The target was a RES domain-containing protein from Planctomycetia.

Target sequence: MSAGLPSIGQLKSRFTRLRQYATTFKETVFRSSTPKYANERDLSSGVGSKRQGGRWNPIGIRAVYASLTPEIALSETLAHFRYYGIPLQDAMPRTFVAMEANLQIVLDFREGVIRQRLQISLDRMLAIDWRKELLTGRVPMTQVIGQAAAESGLEGLVVPSAVTEGHNLLVFPENLIPGSRLLVMNADRLPD

Starting minibinder sequence: MKKKVRPIDDDPNAPNNPMYIAGRSEDGDSVLAYDKKKKRYLEFDLETSKLVEEYEKDEVEILE

Predicted complex (target, then binder):
């Protein structure tokens, strides 16, 4: 075992055991997009992340990234613009979309006991520039975690934001079972 | 002393939009968004992308 970090095989084994601690997740979550793509199909498909990869998913795995508050969603959006050098005026307009997440098989790392059972420091993993790791031929450990979660049949993960205080929800749309849903809410259904 | 904000081309009335970007601070170092549920402006630092301050609606002046 490397100093403090598990092998890929060890991590996959941990996720198989962790799945038994998965619970329901029933909360409103938030995504940012342009108005053109602010619809249920585009926001819930995970096609963009499958094609491009994301912090928590390698290319080839569909993952939908949502934030637990609109503030986190905006922070994530601004960090994305900063990373790619996108001028704010070129990125407007933005829509922040409320989505109902009603999921049955979610591993929630807000729970300290669940994080401890993972036996790695998520904070250290989040501090690594995952995009730069890919450019140098390395697989980011956050992507290994997301792959293990997806392959274990989890519908989602609640993970810390790398950008700000708070958490994001990852949803694996190909794992949704009957009764689970991730739906765009109308404005009249937004939480007050 | 009101926080002065230069408006940005965003749509506060878009459906399913709990928050909209109101504009950029006068010094250019931050972005203010209006949170419709909290009924307050939220200031995000552009260098860190983090929420750093909140303002009541009457504490913000939207410039030209």
């Amino acid at each position: 075992m490397s100093a403090g970090l598990p092998s890929i095989g060890q991590l996959k084994s941990r996720f198989t055991r962790l799945r038994q601690y998965a619970t329901t997740f029933k909360e409103t979550v938030f995504r940012s997009s342009t108005p053109k793509y602010a619809n249920e199909r585009d926001l819930s498909s995970g096609v963009g992340s499958k094609r491009q990869g994301g912090r928590w998913n390698p290319i080839g795995i569909r993952a939908v990234y949502a934030s637990l508050t609109p503030e986190i969603a905006l922070s994530e959006t601004l960090a994305h613009f900063r990373y790619y050098g996108i001028p704010l005026q070129d990125a407007m307009p933005r829509t922040f979309v409320a989505m109902e997440a009603n999921l049955q098989i979610v591993l929630d790392f807000r729970e300290g006991v669940i994080r401890q059972r993972l036996q790695i420091s998520l904070d250290r993993m989040l501090a690594i520039d995952w995009r730069k790791e890919l450019l140098t031929g390395r697989v980011p450990m956050t992507q290994v975690i997301g792959q293990a979660a997806a392959e274990s049949g989890l519908e989602g993960l609640v993970v810390p934001s790398a950008v700000t205080e708070g958490h994001n929800l990852l949803v694996f749309p190909e794992n949704l079972i009957p009764g689970s849903r991730l739906l765009v809410m109308n404005a009249d259904r937004l939480p007050d | 002393m009101k926080k002065k904000v230069r408006p940005i081309d965003d749509d506060p009335n878009a459906p399913n939009n709990p928050m909209y970007i109101a504009g950029r601070s006068e010094d250019g170092d931050s972005v203010l968004a209006y949170d419709k549920k909290k009924k307050r402006y939220l200031e995000f630092d552009l260098e860190t992308s983090k929420l750093v301050e909140e303002y009541e609606k009457d504490e913000v002046e939207i410039l030209e």

All structures and binding effects described here were predicted by computation, and none was measured experimentally.

## Candidate 1: positions 17, 47 and 51

With glutamate in place of the binder's Asn17, glutamine in place of Glu47 and glutamate in place of Leu51, the modelled interface deteriorated. Glu17 gained a hydrogen bond to target Thr95, and Gln47 kept the backbone bond to target Arg82. However, Glu51 brought a negative charge near target Glu71, a possible liability, and binder Pro18 lost contact with target Pro70. The starting design remained the template.

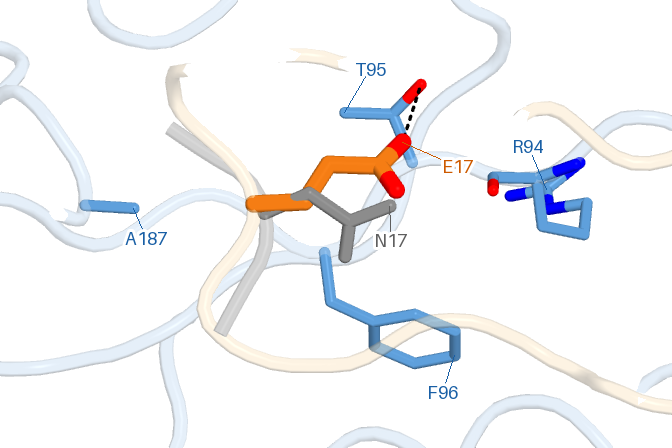
Glutamate in place of Asn17 near target Arg94, Thr95 and Phe96, with the old side chain gray, the new one orange and target residues blue. Throughout, dashed lines are the polar contacts of just the one model drawn; a bond that most other predictions lack is treated as absent in the text.

## Candidate 2: positions 16, 37 and 49

Proline in place of Asn16, arginine in place of Lys37 and alanine in place of Ser49 were together predicted to impair binding. Pro16 and Arg37 found new contacts, but proline gave up a hydrogen bond to the target's Met185 backbone. Ala49, lacking serine's hydroxyl, lost bonds to target Arg82 and the Ala79 backbone. These losses may have outweighed the added packing.

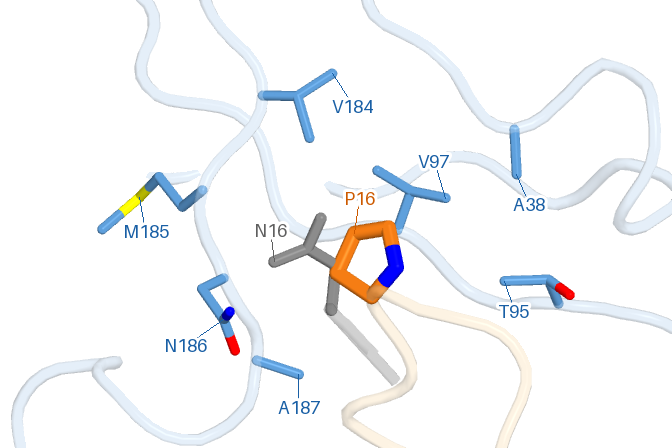
Proline in place of Asn16, with target Val97, Val184, Met185 and Asn186.

## Candidate 3: positions 9, 35 and 51

The modelled interface improved with proline in place of Asp9, histidine in place of Asp35 and glutamine in place of Leu51. All three new residues only grazed the target. Asp35, on a binder strand, had sat close to target Glu71, so relief of charge repulsion was a plausible explanation, though it was not tested alone. This candidate became the template.

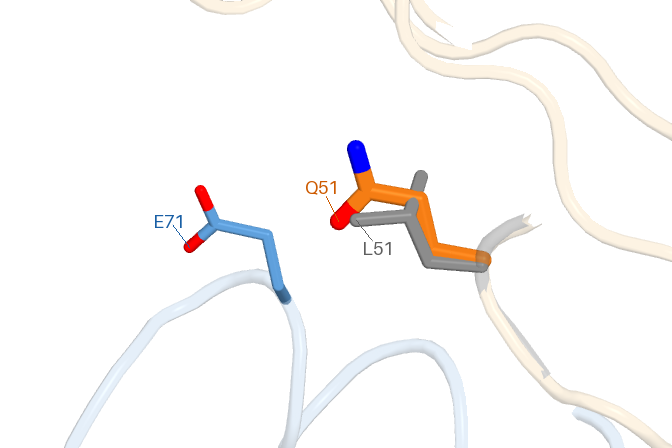
Glutamine in place of Leu51, beside target Glu71.

## Candidate 4: positions 37 and 44

Tyrosine in place of Lys37 and tryptophan in place of Phe44 were predicted to be neutral. Trp44 preserved the strand's contacts with Glu71, Leu74 and Leu78 on a target helix and added a hydrogen bond to Ser75. Position 37 traded target Leu190 for Pro191 and Asp192, while binder Lys50 lost target Thr164. The larger ring apparently fitted, but the template was unchanged.

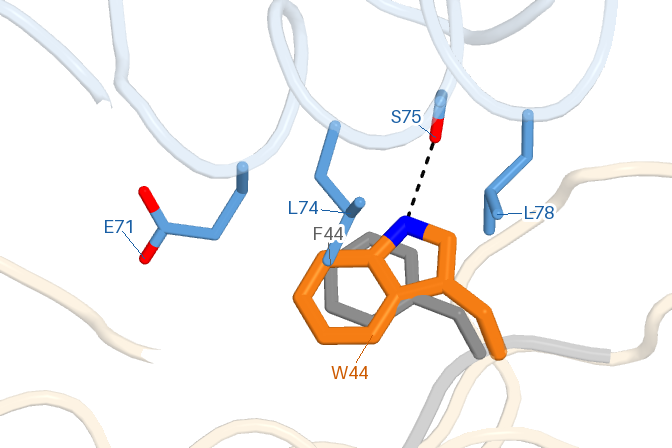
Tryptophan in place of Phe44, with target Glu71, Leu74, Ser75 and Leu78.

## Candidate 5: positions 31 and 44

A candidate with phenylalanine in place of Val31 and tyrosine in place of Phe44 was expected to be a much weaker binder. Phe31 reached beyond target Leu88 to Leu74, Leu78 and Met92, and Tyr44 hydrogen-bonded to the target's Glu71 backbone. Meanwhile, binder Ile21 lost its hold on Leu74. Crowding by Phe31 or a poorly accommodated hydroxyl could have been responsible.

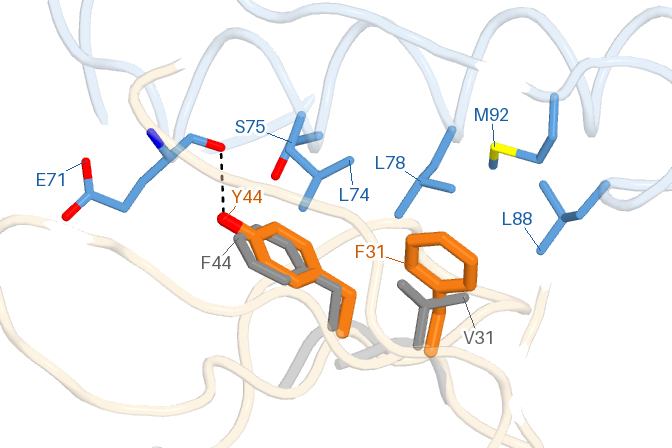
Phenylalanine in place of Val31 and tyrosine in place of Phe44, with target Glu71, Leu74, Leu78, Leu88 and Met92.

## Candidate 6: positions 8 and 17

Valine in place of Ile8 and glutamine in place of Asn17 were computed to be favorable. Val8 kept target Met92 but let go of Leu88. Where Asn17 had only brushed the target, the longer Gln17 lay against the strand residues Thr95 and Phe96 and hydrogen-bonded to the latter's backbone. That extra reach seemed the likelier source of the gain, and both mutations entered the template.

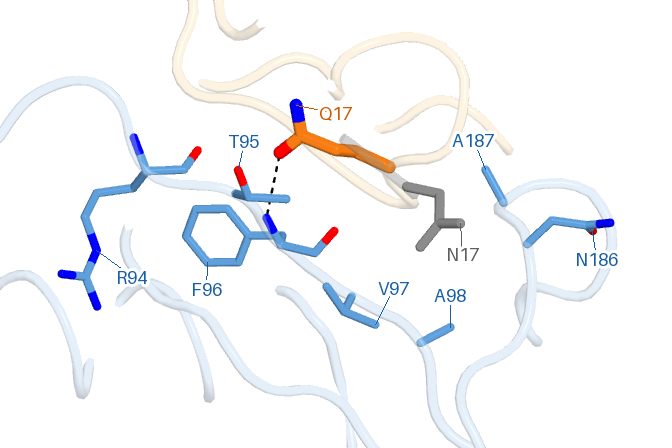
Glutamine in place of Asn17, alongside target Arg94 through Ala98.

## Candidate 7: positions 19 and 49

Tyrosine in place of Met19 and histidine in place of Ser49 were predicted to be strongly deleterious. The binder could no longer be placed reliably, so the new contacts were unknown. Met19 had rested against target Pro70 and Leu74, and Ser49 had nestled by target Ser75, Leu78 and Ala79. Either site may have lacked room for a ring.

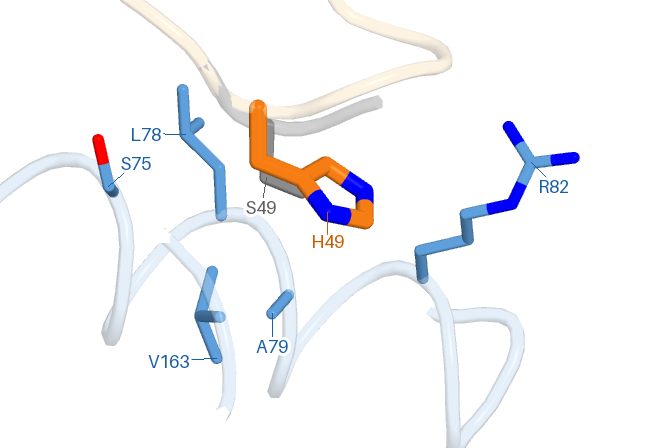
Histidine in place of Ser49, with target Ser75, Leu78, Ala79 and Arg82.

## Candidate 8: positions 11 and 49

Valine in place of Asp11, combined with glycine in place of Ser49, was computed to be unfavorable. Val11 lost aspartate's hydrogen bond to target Thr95. Gly49 retained the backbone bond to target Ser75 but surrendered the contacts with Leu78 and Ala79, including the bond to Ala79. Both loops thus lost a polar anchor, which probably contributed.

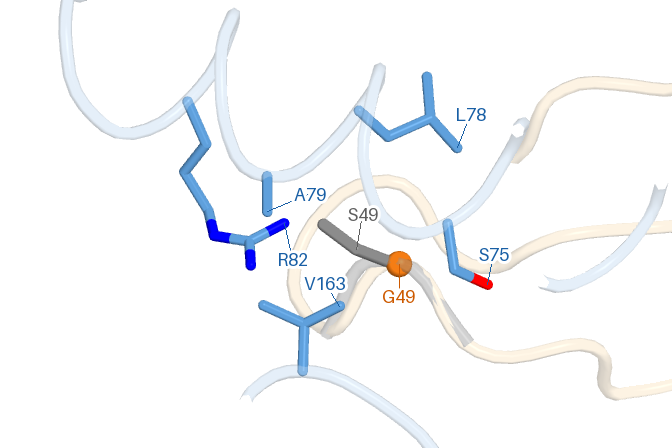
Glycine in place of Ser49, with target Ser75, Leu78, Ala79 and Arg82.

## Candidate 9: positions 16 and 32

The modelled interface was essentially unchanged by lysine in place of Asn16 and isoleucine in place of Leu32. In this template, position 16 only skimmed target Ala187 with either side chain, and strand position 32 made no lasting target contact. Neither mutation was kept.

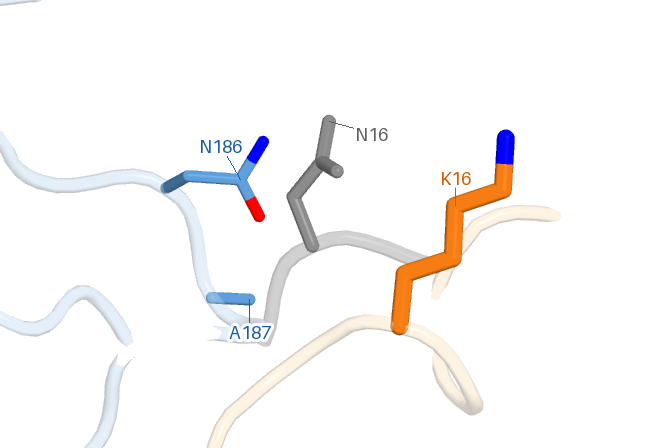
Lysine in place of Asn16, near target Asn186 and Ala187.

## Candidate 10: positions 8 and 47

Leucine in place of Val8 and aspartate in place of Glu47 were predicted to have little effect on binding. Leu8 reached target Leu88 as well as Met92, while binder Asp11 slipped away from target Pro93. Asp47 held target Arg82 through its backbone, just as glutamate had. The template stayed as it was.

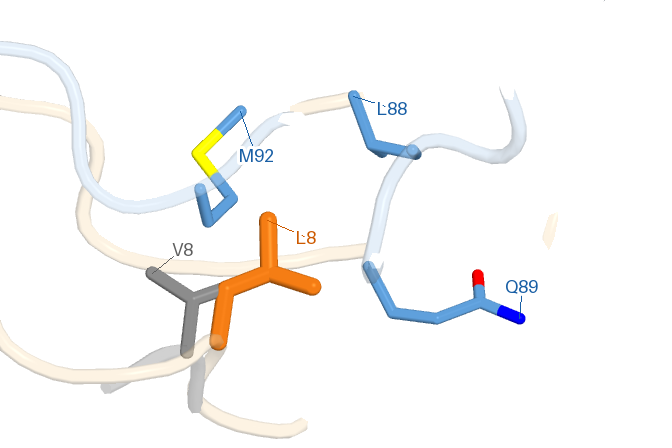
Leucine in place of Val8, with target Leu88, Gln89 and Met92.

## Candidate 11: positions 31 and 50

Alanine in place of Val31 and arginine in place of Lys50 also came out neutral in the predictions and were not retained. Ala31 touched target Leu78 instead of Leu88, which binder Ile21 picked up, perhaps compensating. Arg50 stayed against target Thr164 and added a hydrogen bond to the Val163 backbone.

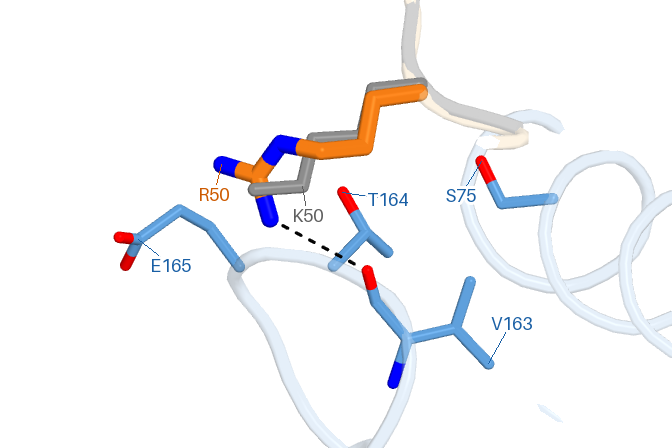
Arginine in place of Lys50, with target Val163, Thr164 and Glu165.

## Candidate 12: positions 44 and 47

With glutamine in place of Phe44 and serine in place of Glu47, the modelled interface deteriorated sharply. Gln44 formed hydrogen bonds to target Ser75 and the Glu71 backbone but lost contact with Leu78. Since Ser47 preserved the backbone bond to target Arg82, the likelier cause was removing a hydrophobic ring from the helix's leucines.

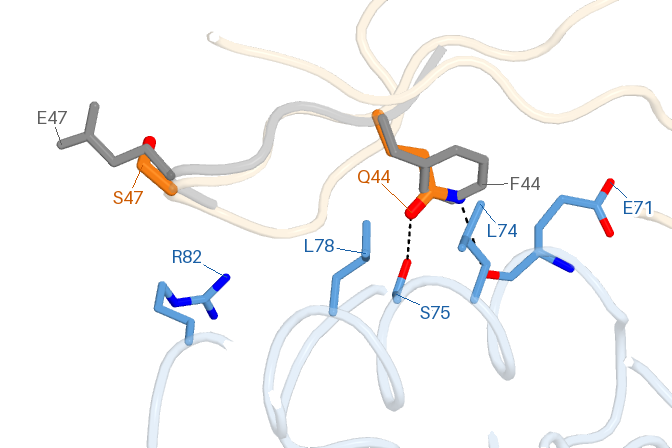
Glutamine in place of Phe44 and serine in place of Glu47, with target Glu71, Leu74, Ser75, Leu78 and Arg82.

## Candidate 13: positions 18 and 47

Phenylalanine in place of Pro18 and glycine in place of Glu47 were computed to make little difference. Phe18 extended proline's footprint to target Pro70, Ala98 and Leu190 and formed a backbone bond with Phe96, while Gly47 still bonded to target Arg82. Possibly offsetting the gains, binder Gln17 lost its bond to Phe96 and Ser49 lost target Leu78. The template was retained.

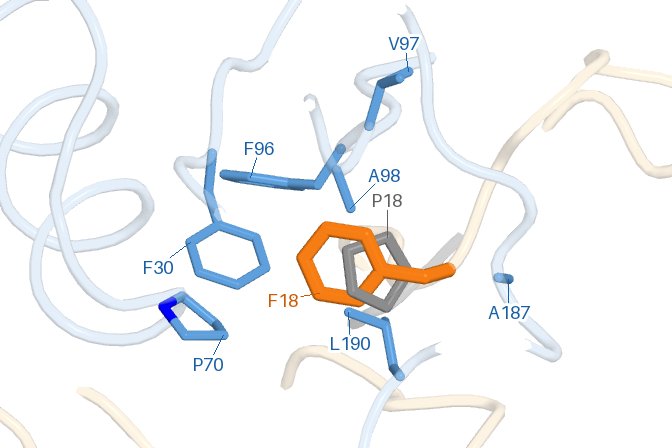
Phenylalanine in place of Pro18, with target Phe30, Pro70, Phe96, Val97, Ala98 and Leu190.

## Candidate 14: positions 10 and 19

Glutamine in place of Asp10 and isoleucine in place of Met19 were predicted to improve binding. Position 10 remained peripheral. Ile19, whose branched side chain suits a strand, kept target Pro70 and Leu74 and also reached Phe96. Binder Ala33 and His35 settled against Leu74 and Pro70, respectively, suggesting a snugger fit around this hydrophobic patch. Both mutations joined the template.

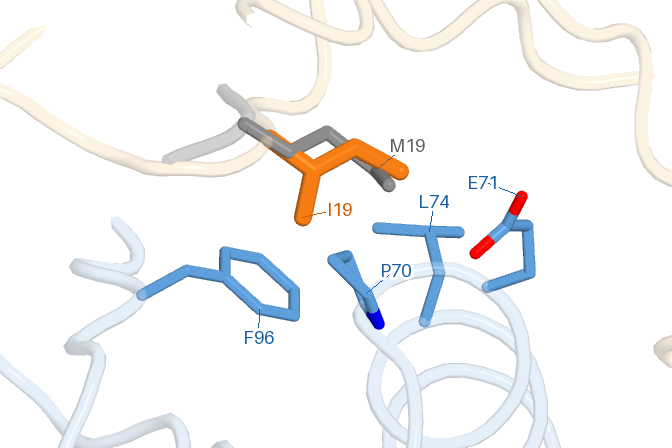
Isoleucine in place of Met19, with target Pro70, Glu71, Leu74 and Phe96.

## Candidate 15: positions 37, 47 and 51

Leucine in place of Lys37, proline in place of Glu47 and glutamate in place of Gln51 were predicted to be neutral overall. Leu37 touched target Pro191 instead of Asp192, and Pro47 maintained the bond to target Arg82. Glu51 again put a negative charge near target Glu71, but binder His35 now hydrogen-bonded to Glu71, perhaps balancing it. These mutations were not kept.

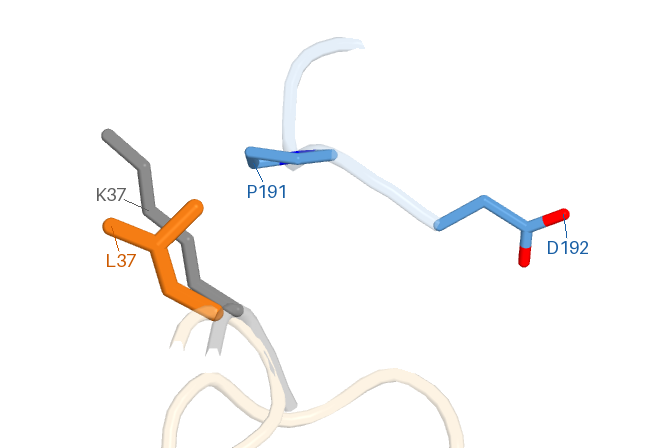
Leucine in place of Lys37, near target Pro191 and Asp192.

## What the target wants

The best design was candidate 14, which carried Val8, Pro9, Gln10, Gln17, Ile19, His35 and Gln51. It was expected to be a far stronger binder than the starting design, and its interface was modelled with confidence.

Final sequence: MKKKVRPVPQDPNAPNQPIYIAGRSEDGDSVLAYHKKKKRYLEFDLETSKQVEEYEKDEVEILE

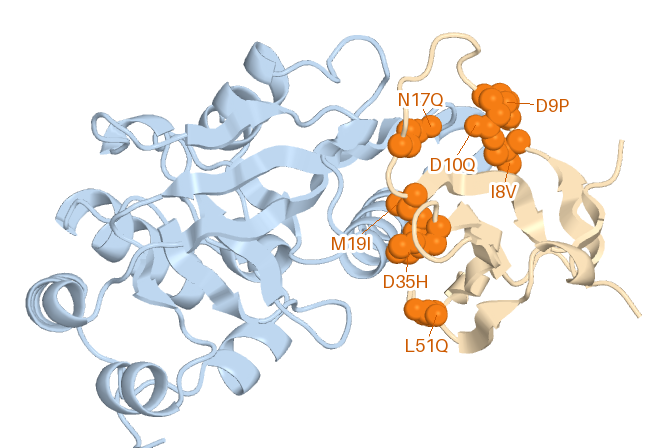
The final complex, with the target pale blue, the binder pale orange and side chains that differ from the start as orange spheres.

Although mutations were always tested in groups, the predictions favored hydrophobic cover for target Pro70, Leu74, Leu78, Leu88, Met92 and Phe96. In the binder, this came from aliphatic side chains at 8, 19, 21 and 31, proline at 18, and phenylalanine at 44, where tryptophan was also tolerated.

Around that core, they favored binder Gln17 reaching the target's Phe96 backbone and the small, hydrogen-bonding Ser49 against the target helix. Target Glu71 appeared to suit a non-acidic residue at binder position 35 and a salt bridge from Lys38. Binder position 47 held target Arg82 through its backbone with every side chain tried.

The changes to avoid, judging from the disfavored combinations, were replacing Ser49 or Asp11, adding rings at 19 or 31, and putting glutamine or tyrosine at 44. Extra contacts alone did not ensure a better prediction, particularly when existing ones were lost.